Interviewer: The target is a thioredoxin-dependent peroxiredoxin from Alphaproteobacteria: MDGNFLPRYPLPVSSDVTEDRKMLEEGQKAPPFTMDSENGEVSLKDYAGKTLVLYFYPKDDTSGCTKEAIGFSEALDEFRAAGAEVLGVSKDKPAKHAKFREKHDLTVPLASDEEGEVIEAYGSWVEKSMYGKKYMGIDRSTFLIDKGGVVRKIWRKVRVPKHVETVLEEVRALNA

The starting design is a 64-residue minibinder: QYDFDFEDFIEAAKEFPSEDEVMDFFEDELSEFLEYIVDEEYYKEFKEEFKEFKKEVKEYFKEQ

Predicted complex (target, then binder):
Amino acid sequence: MDGNFLPRYPLPVSSDVTEDRKMLEEGQKAPPFTMDSENGEVSLKDYAGKTLVLYFYPKDDTSGCTKEAIGFSEALDEFRAAGAEVLGVSKDKPAKHAKFREKHDLTVPLASDEEGEVIEAYGSWVEKSMYGKKYMGIDRSTFLIDKGGVVRKIWRKVRVPKHVETVLEEVRALNA
Amino acid sequence: QYDFDFEDFIEAAKEFPSEDEVMDFFEDELSEFLEYIVDEEYYKEFKEEFKEFKKEVKEYFKEQ
């Protein structure tokens, strides 16, 4: 029953104190990305001059992830009227995103981080434990990135209820 | 935080607005976790504990 993963710890450095790679913080530049999607590659630089709501979710077509995607889709016109685009990210392939979109009539853009590099760069690839077994998974999280590519607000350990409305409020405040 | 012991999660479940929201959250987390299961005996035990967890959540929200 012991987990198949050992916790990853930095090696102790006895005489060399180097700053560990820190968790992304508000006020820092958003880590760049290029990800595949249903409509080709999407990159952070494609959003230059626009506010971006970048959110990470565990897996297509699960209950809460579906409600989150529907919520962002239903509010997408309001986000755009407030000057923001929305992009959802999971490790699912573009073909699975297409099925997810068709099944639930989603309009929110979705991108695929199959290797997890972007999820990890945003600090959203975390160790979890379920019934005594350790594994790695995606932290439901959202990043509000301003027109200059600076992270202005971070939500981690997101609970889906009321989340879309909360993010929209922050976009409106930012761009007011 | 990311630790989903059913006993501890029952207490956390009371912070959700409804039974449906608890099940939404847990289904999402299970979708990743189940990809790691290779032990059928562990999976059987887990399923029984999950059944009991669902009953406890349902009872709590029924009394609200």
């Amino acid at each position: 029953m012991d987990g198949n993963f050992l916790p990853r710890y930095p090696l102790p450095v006895s005489s060399d104190v180097t700053e560990d790679r820190k968790m992304l913080e508000e006020g820092q530049k958003a880590p760049p990305f290029t990800m595949d999607s249903e409509n080709g590659e999407v990159s952070l630089k494609d959003y230059a001059g626009k506010t971006l709501v970048l959110y990470f979710y565990p897996k297509d077509d699960t209950s809460g992830c579906t409600k989150e995607a529907i919520g962002f889709s239903e509010a997408l016109d309001e986000f755009r009227a407030a000057g923001a685009e929305v992009l959802g990210v999971s490790k699912d392939k573009p073909a699975k995103h297409a099925k997810f979109r068709e099944k639930h009539d989603l309009t929110v853009p979705l991108a695929s981080d199959e290797e997890g590099e972007v999820i990890e760069a945003y600090g959203s690839w975390v160790e979890k434990s379920m019934y005594g077994k350790k594994y790695m998974g995606i932290d439901r999280s959202t990043f509000l990135i301003d027109k200059g590519g600076v992270v202005r607000k971070i939500w981690r350990k997101v609970r889906v209820p009321k989340h879309v409305e909360t993010v929209l409020e922050e976009v409106r405040a930012l761009n007011a | 935080q990311y630790d989903f012991d059913f006993e501890d999660f029952i207490e956390a479940a009371k912070e959700f607005p409804s039974e449906d929201e608890v099940m939404d959250f847990f289904e999402d987390e299970l979708s990743e976790f189940l990809e790691y299961i290779v032990d059928e005996e562990y999976y059987k035990e887990f399923k029984e504990e999950f059944k009991e967890f669902k009953k406890e959540v349902k009872e709590y929200f029924k009394e609200q």

Where do they meet?

Designer: The binder's second helix lays acidic side chains against target residues T62 to C65, K67, K128 and R140. Its aromatic rings gather around target M130, Y131 and Y135, and its opening loop follows the target strand containing S129. All structures and binding effects here are computed predictions, with no experimental measurements behind them.

Interviewer: Claim: Q1->S in the opening loop with E49->Y in the third helix makes a better binder. Agree or disagree?

Designer: Agree, it is predicted to bind better and becomes the current lead. S1 gives up a hydrogen bond to target K157, while Y49 lies against target Y131, as the glutamate does. Pairing two rings may help, but the substitutions' effects can't be separated.

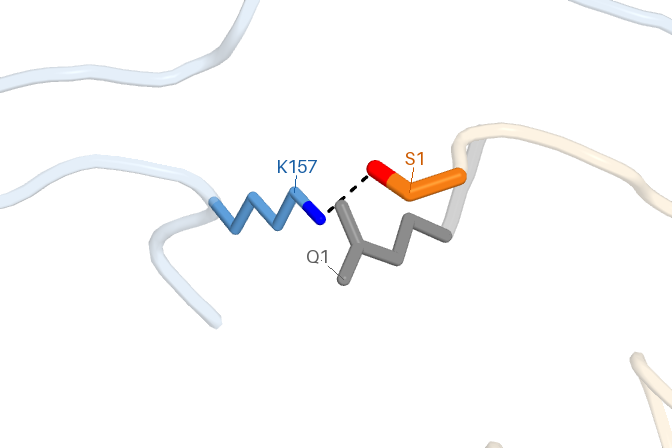
Q1->S beside target K157, with the old side chain gray, the new one orange and target residues blue. Throughout, dashed lines are the polar contacts of just the one model drawn; the text goes by what most predictions agree on, which may be fewer bonds.

Interviewer: Is the design with E7->D in the opening loop and E15->T in the first helix a poorer binder?

Designer: Yes, it is predicted to be poorer. Position 7 has no stable contact either way, and T15 trades a salt bridge with target R159 for a hydrogen bond. The binder shifts and its F25 leaves that arginine, which may contribute.

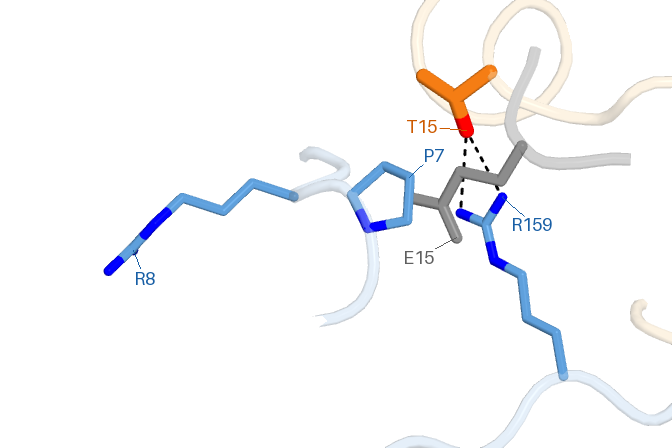
E15->T with target P7, R8 and R159.

Interviewer: Does F25->V, in the second helix, impair binding?

Designer: Yes, predicted binding is severely impaired. F25 rests against target R159, and with valine the binder can't be placed reliably. The large ring may support both the interface and the binder's fold.

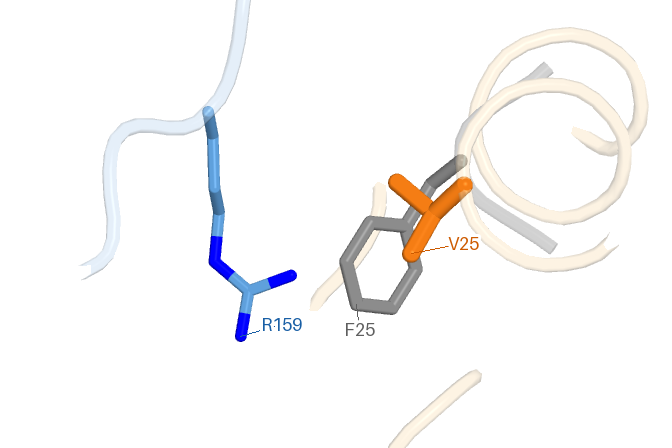
F25->V with target R159.

Interviewer: Claim: Y2->I in the opening loop with I37->V in the second helix beats the current lead. Agree?

Designer: Disagree; predicted binding is about equal, so neither is kept. I2 loses the hydrogen bond to target D139 and contact with K157, but adds a backbone bond to target E127, perhaps compensating. Position 37 has no lasting contact.

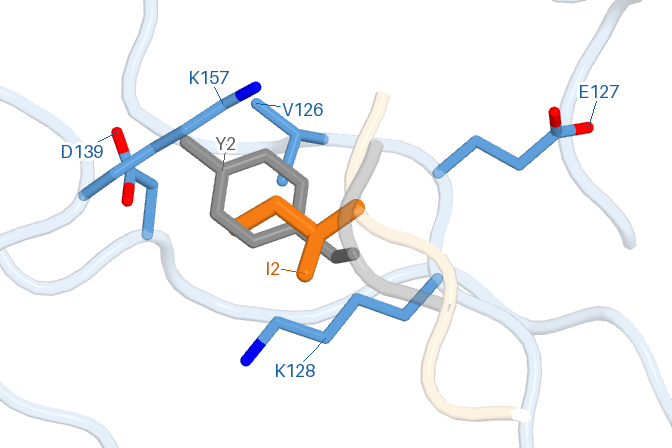
Y2->I with target V126, E127, K128, D139 and K157, the old binder overlaid on the new pose.

Interviewer: Do D20->E, L30->F and Y36->T, all in the second helix, make a poorer binder?

Designer: No, a better one in the prediction, and all three carry forward. The longer E20 reaches target K67 for a salt bridge, and F30 settles against target M130 and Y131, where leucine only grazes the methionine. As the binder shifts, these gains may outweigh T36 losing a hydrogen bond to the target's M136 backbone.

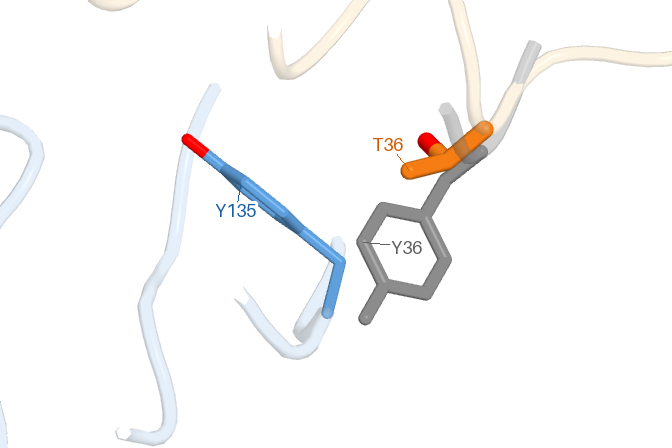
Y36->T with target Y135, the old binder overlaid on the new pose.

Interviewer: Does Y2->V with F53->S, in the third helix, impair binding?

Designer: No, computed binding improves, making this the current lead. Position 2 has no stable contact before or after, while the new S53 hydroxyl bonds to target Y131. The binder shifts and its F9 also meets that tyrosine, so fuller engagement there may explain the gain.

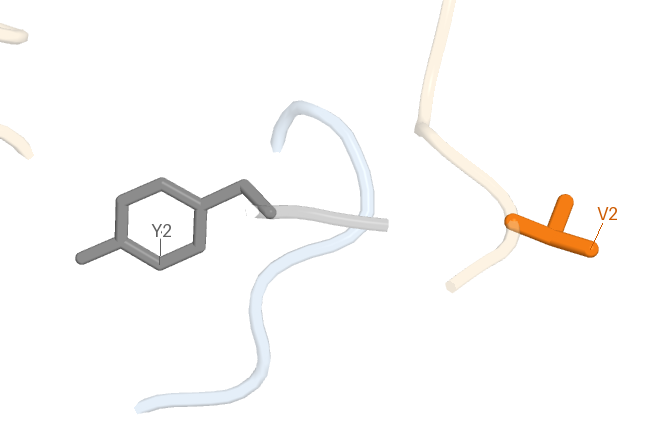
Y2->V, the old binder overlaid on the new pose, with no target residue near enough to draw.

Interviewer: Claim: D28->L in the second helix with F46->D in the third binds better. Agree?

Designer: Disagree; it is predicted to bind far worse. D28 hydrogen-bonds to target T62 and the backbone of S63, G64 and C65, and pairs with target R140. Leucine can do none of that. D46 gains a salt bridge to target K133 but abandons target Y131, so both substitutions may cost.

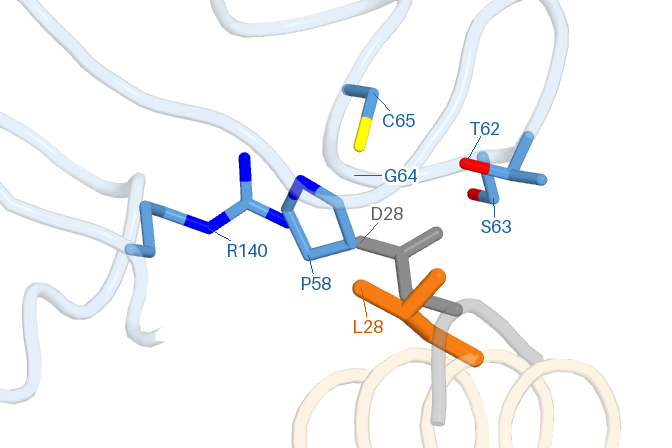
D28->L with target P58, T62 to C65 and R140.

Interviewer: Is the Y49->H design a poorer binder?

Designer: No, it is modelled as equivalent, and Y49 stays. Histidine only brushes target Y131, losing the packing and a backbone hydrogen bond. The contacts don't explain why this is tolerated.

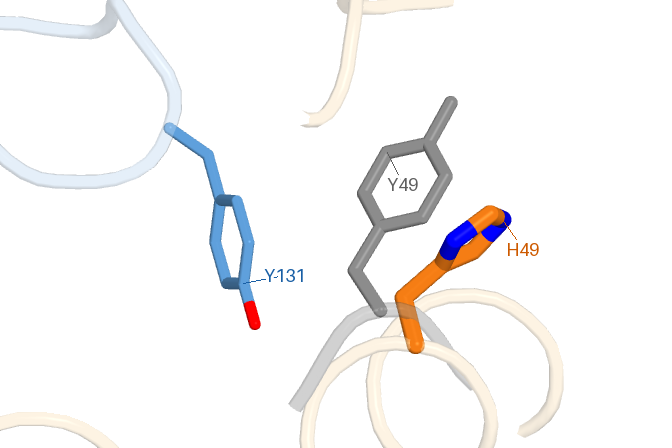
Y49->H with target Y131.

Interviewer: Do E27->L and F30->M, in the second helix, impair binding?

Designer: Yes, predicted binding falls sharply. L27 still touches target S63, but M30 loses target Y131 and scarcely reaches M130. Binder F33 loses that tyrosine too, suggesting that a flexible chain at 30 holds the aromatic cluster less well, though L27 may share the blame.

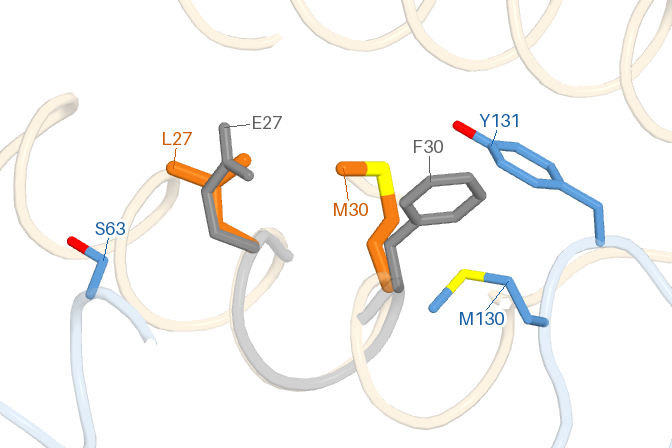
F30->M and E27->L with target S63, M130 and Y131.

Interviewer: Claim: E32->D with F33->M, further along that helix, binds better. Agree?

Designer: Disagree; the prediction is far worse. D32 keeps the salt bridge to target K128 but seems too short for the target's P58, G137 and I138 backbone. M33 loses target K133, and the binder shifts. Preserving charge and hydrophobicity appears insufficient here.

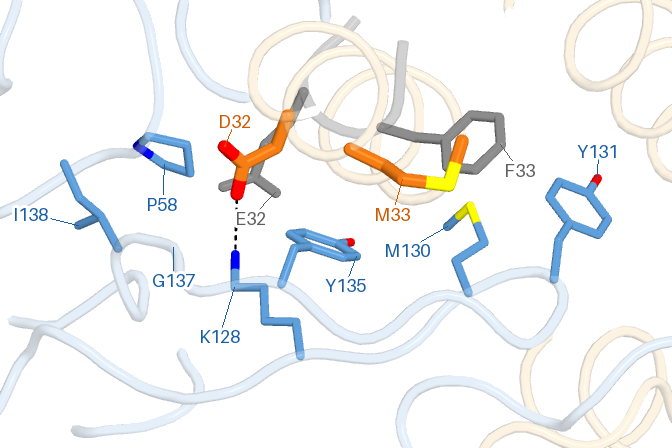
E32->D and F33->M with target P58, K128, M130, Y131, Y135, G137 and I138.

Interviewer: Is the design with F4->V, in the opening loop, a poorer binder?

Designer: No, it is predicted to be equivalent, and F4 stays. Valine keeps target M130 and loses Y131, perhaps cheaply because other binder rings cover it.

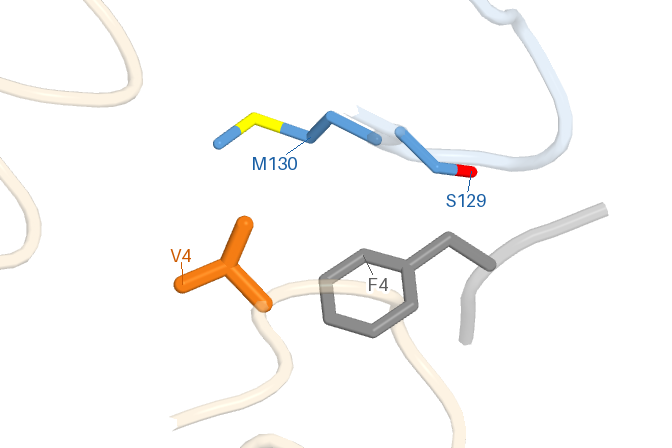
F4->V with target S129 and M130, the old binder overlaid on the new pose.

Interviewer: Does E15->T with S31->Y, in the second helix, impair binding?

Designer: No, modelled binding improves, and both join the current lead. E15 by now only skims target R159, whereas T15 hydrogen-bonds to it through both backbone and side chain. Y31 gives up serine's bond to target K59, and binder F4 gains target V126, K128 and D139. T15 also appears in an earlier losing design, so context may matter.

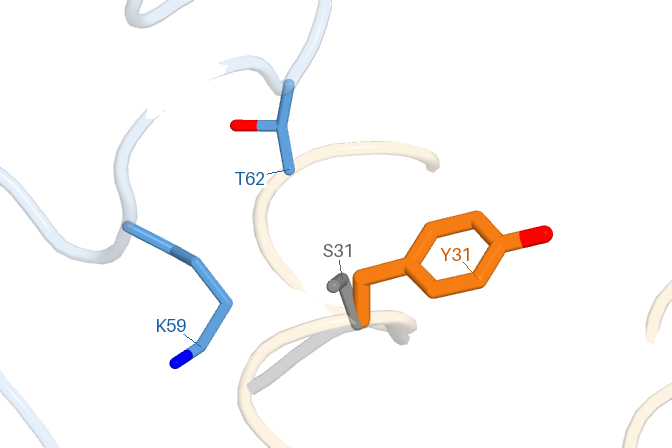
S31->Y with target K59 and T62.

Interviewer: Claim: D24->R, in the second helix, makes a better binder. Agree?

Designer: Disagree; it is predicted to be far worse, with no reliable placement. D24 hydrogen-bonds to target S63 and forms a salt bridge with target K67. Arginine probably repels that lysine.

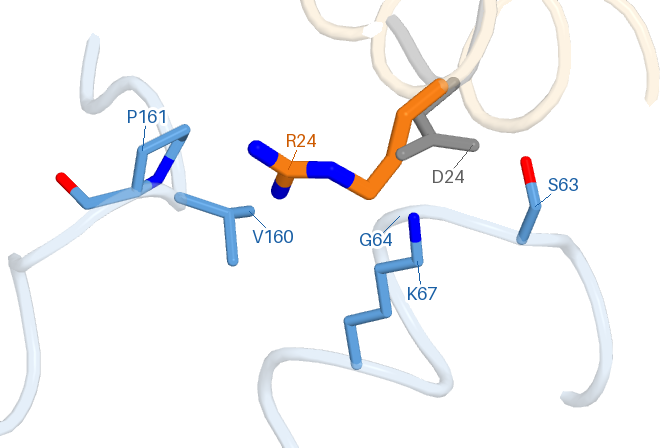
D24->R overlaid on the earlier pose, with target S63, G64, K67, V160 and P161.

Interviewer: Does E7->D alone make a poorer binder?

Designer: No, it is predicted to be better and becomes the current lead. Position 7 now sits at the interface, where either acid hydrogen-bonds to target S129 and the backbone of M130, Y131 and G132. Aspartate adds no contact and loses packing against target Y131. Its shorter chain may hold the same bonds with less loss of freedom, a benefit unavailable while the position is disengaged.

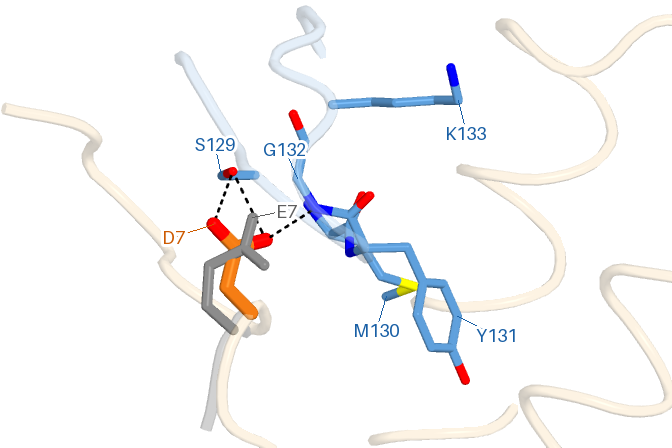
E7->D with target S129 to K133.

Interviewer: Does V2->I with F16->Y, in the loop after the first helix, impair binding?

Designer: Yes, computed binding is impaired. I2 keeps valine's contacts with target E127, K128, S129 and K134, and Y16 still leans on target R159. The contacts leave the loss unexplained.

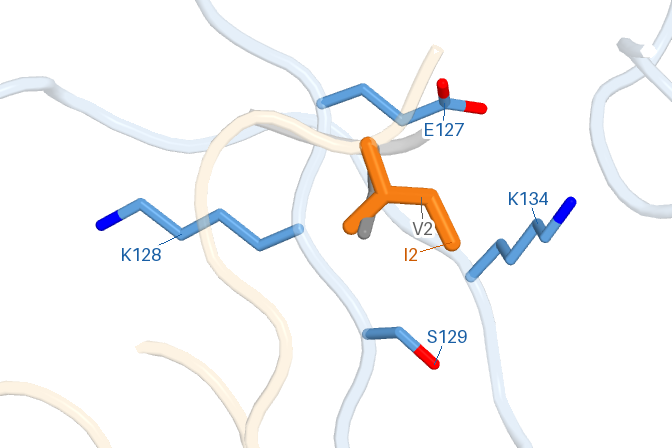
V2->I with target E127, K128, S129 and K134.

Interviewer: Claim: F16->Y, I37->V and the third-helix substitution E56->I together bind better. Agree?

Designer: Disagree; predicted binding is worse. Y16 keeps target R159, position 37 now touches target K133 and Y135 with either side chain, and 56 has no stable contact. The opening loop loses some grip. F16->Y features in both of these losing designs, making it suspect, but it isn't isolated.

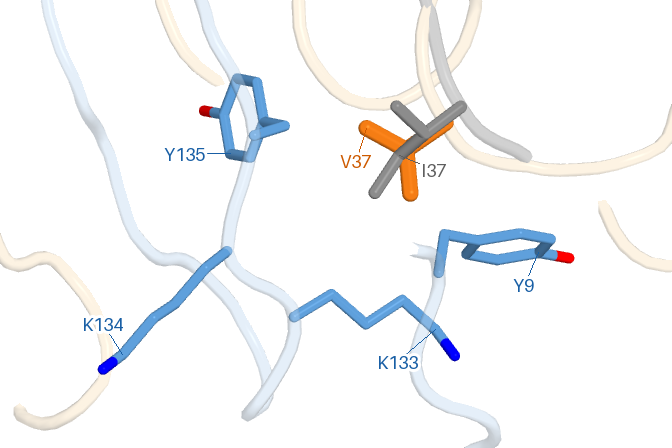
I37->V with target Y9, K133, K134 and Y135.

Interviewer: Is the design with F33->W and Y49->K a poorer binder?

Designer: Yes, far poorer in the prediction. W33 loses target K133, K49 leaves target Y131 for M1, and binder V2 loses most of its contacts. Since 49 tolerates histidine, tryptophan's bulk or lysine's charge may matter more than the missing tyrosine.

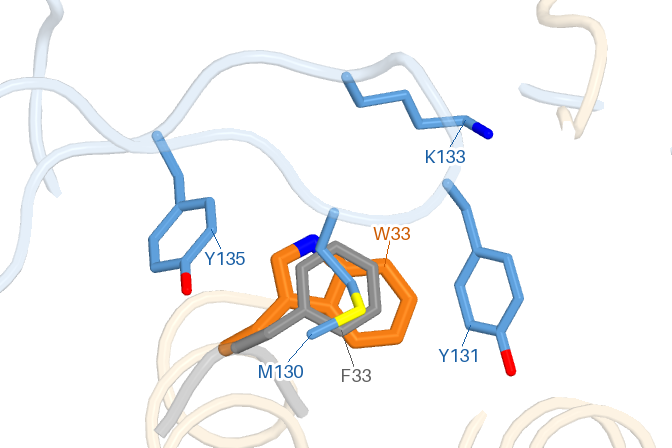
F33->W with target M130, Y131, K133 and Y135.

Interviewer: Does E21->D, early in the second helix, impair binding?

Designer: Yes, it is expected to bind worse. Both acids rest against target P161, so the contacts offer no explanation. Aspartate's weaker preference for helices is one possibility.

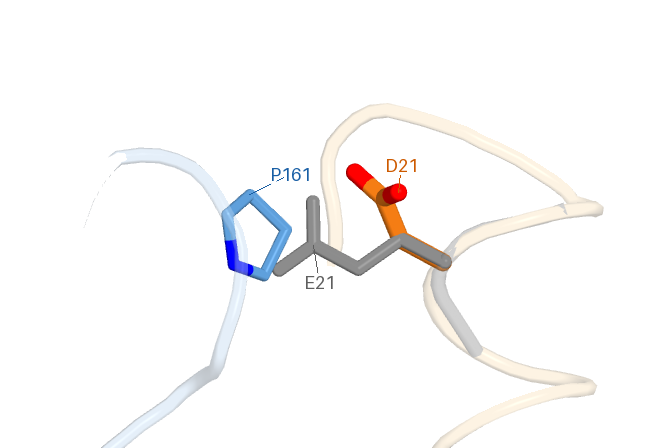
E21->D with target P161, the old binder overlaid on the new pose.

Interviewer: Claim: V2->I with E32->A beats the current lead. Agree?

Designer: Disagree; it is predicted to bind worse. Alanine can form neither the salt bridge to target K128 nor the bond to the target's I138 backbone, and I2 retains only target K134. Either loss could contribute.

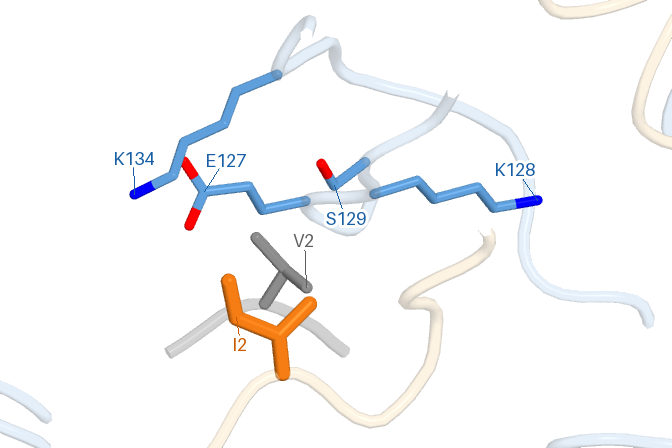
V2->I with target E127, K128, S129 and K134.

Interviewer: Which design is best overall?

Designer: The one carrying Q1->S, Y2->V, E7->D, E15->T, D20->E, L30->F, S31->Y, Y36->T, E49->Y and F53->S, predicted to bind far better than the start: SVDFDFDDFIEAAKTFPSEEEVMDFFEDEFYEFLETIVDEEYYKEFKEYFKESKKEVKEYFKEQ

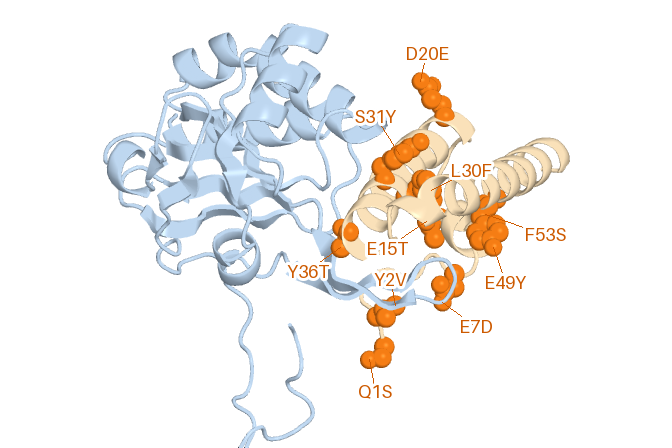
The final complex, target pale blue and binder pale orange, with side chains that differ from the start as orange spheres.

Interviewer: What does this target want from a binder?

Designer: The predictions favor an acidic second helix: E20 and D24 facing target K67, D28 bonding to target T62 through C65 and R140, and E32 reaching target K128 and I138. Length appears to matter, with glutamate preferred at binder 21 and probably 32, and aspartate at 7 once it engages the target's S129 to G132 turn.

They also favor phenylalanines at binder 30 and 33 around target M130 and Y131, with a hydroxyl at 53 bonding to that tyrosine. Binder T15 and F16 suit target R159, and F25 is worth preserving. Binder positions 4 and 49 tolerate some change.

They disfavor a positive charge at binder 24 and a small side chain at 25. Designs that remove the acid at 28 or 32, or replace the ring at 30 or 33, also fare worse, though that evidence comes from combined substitutions.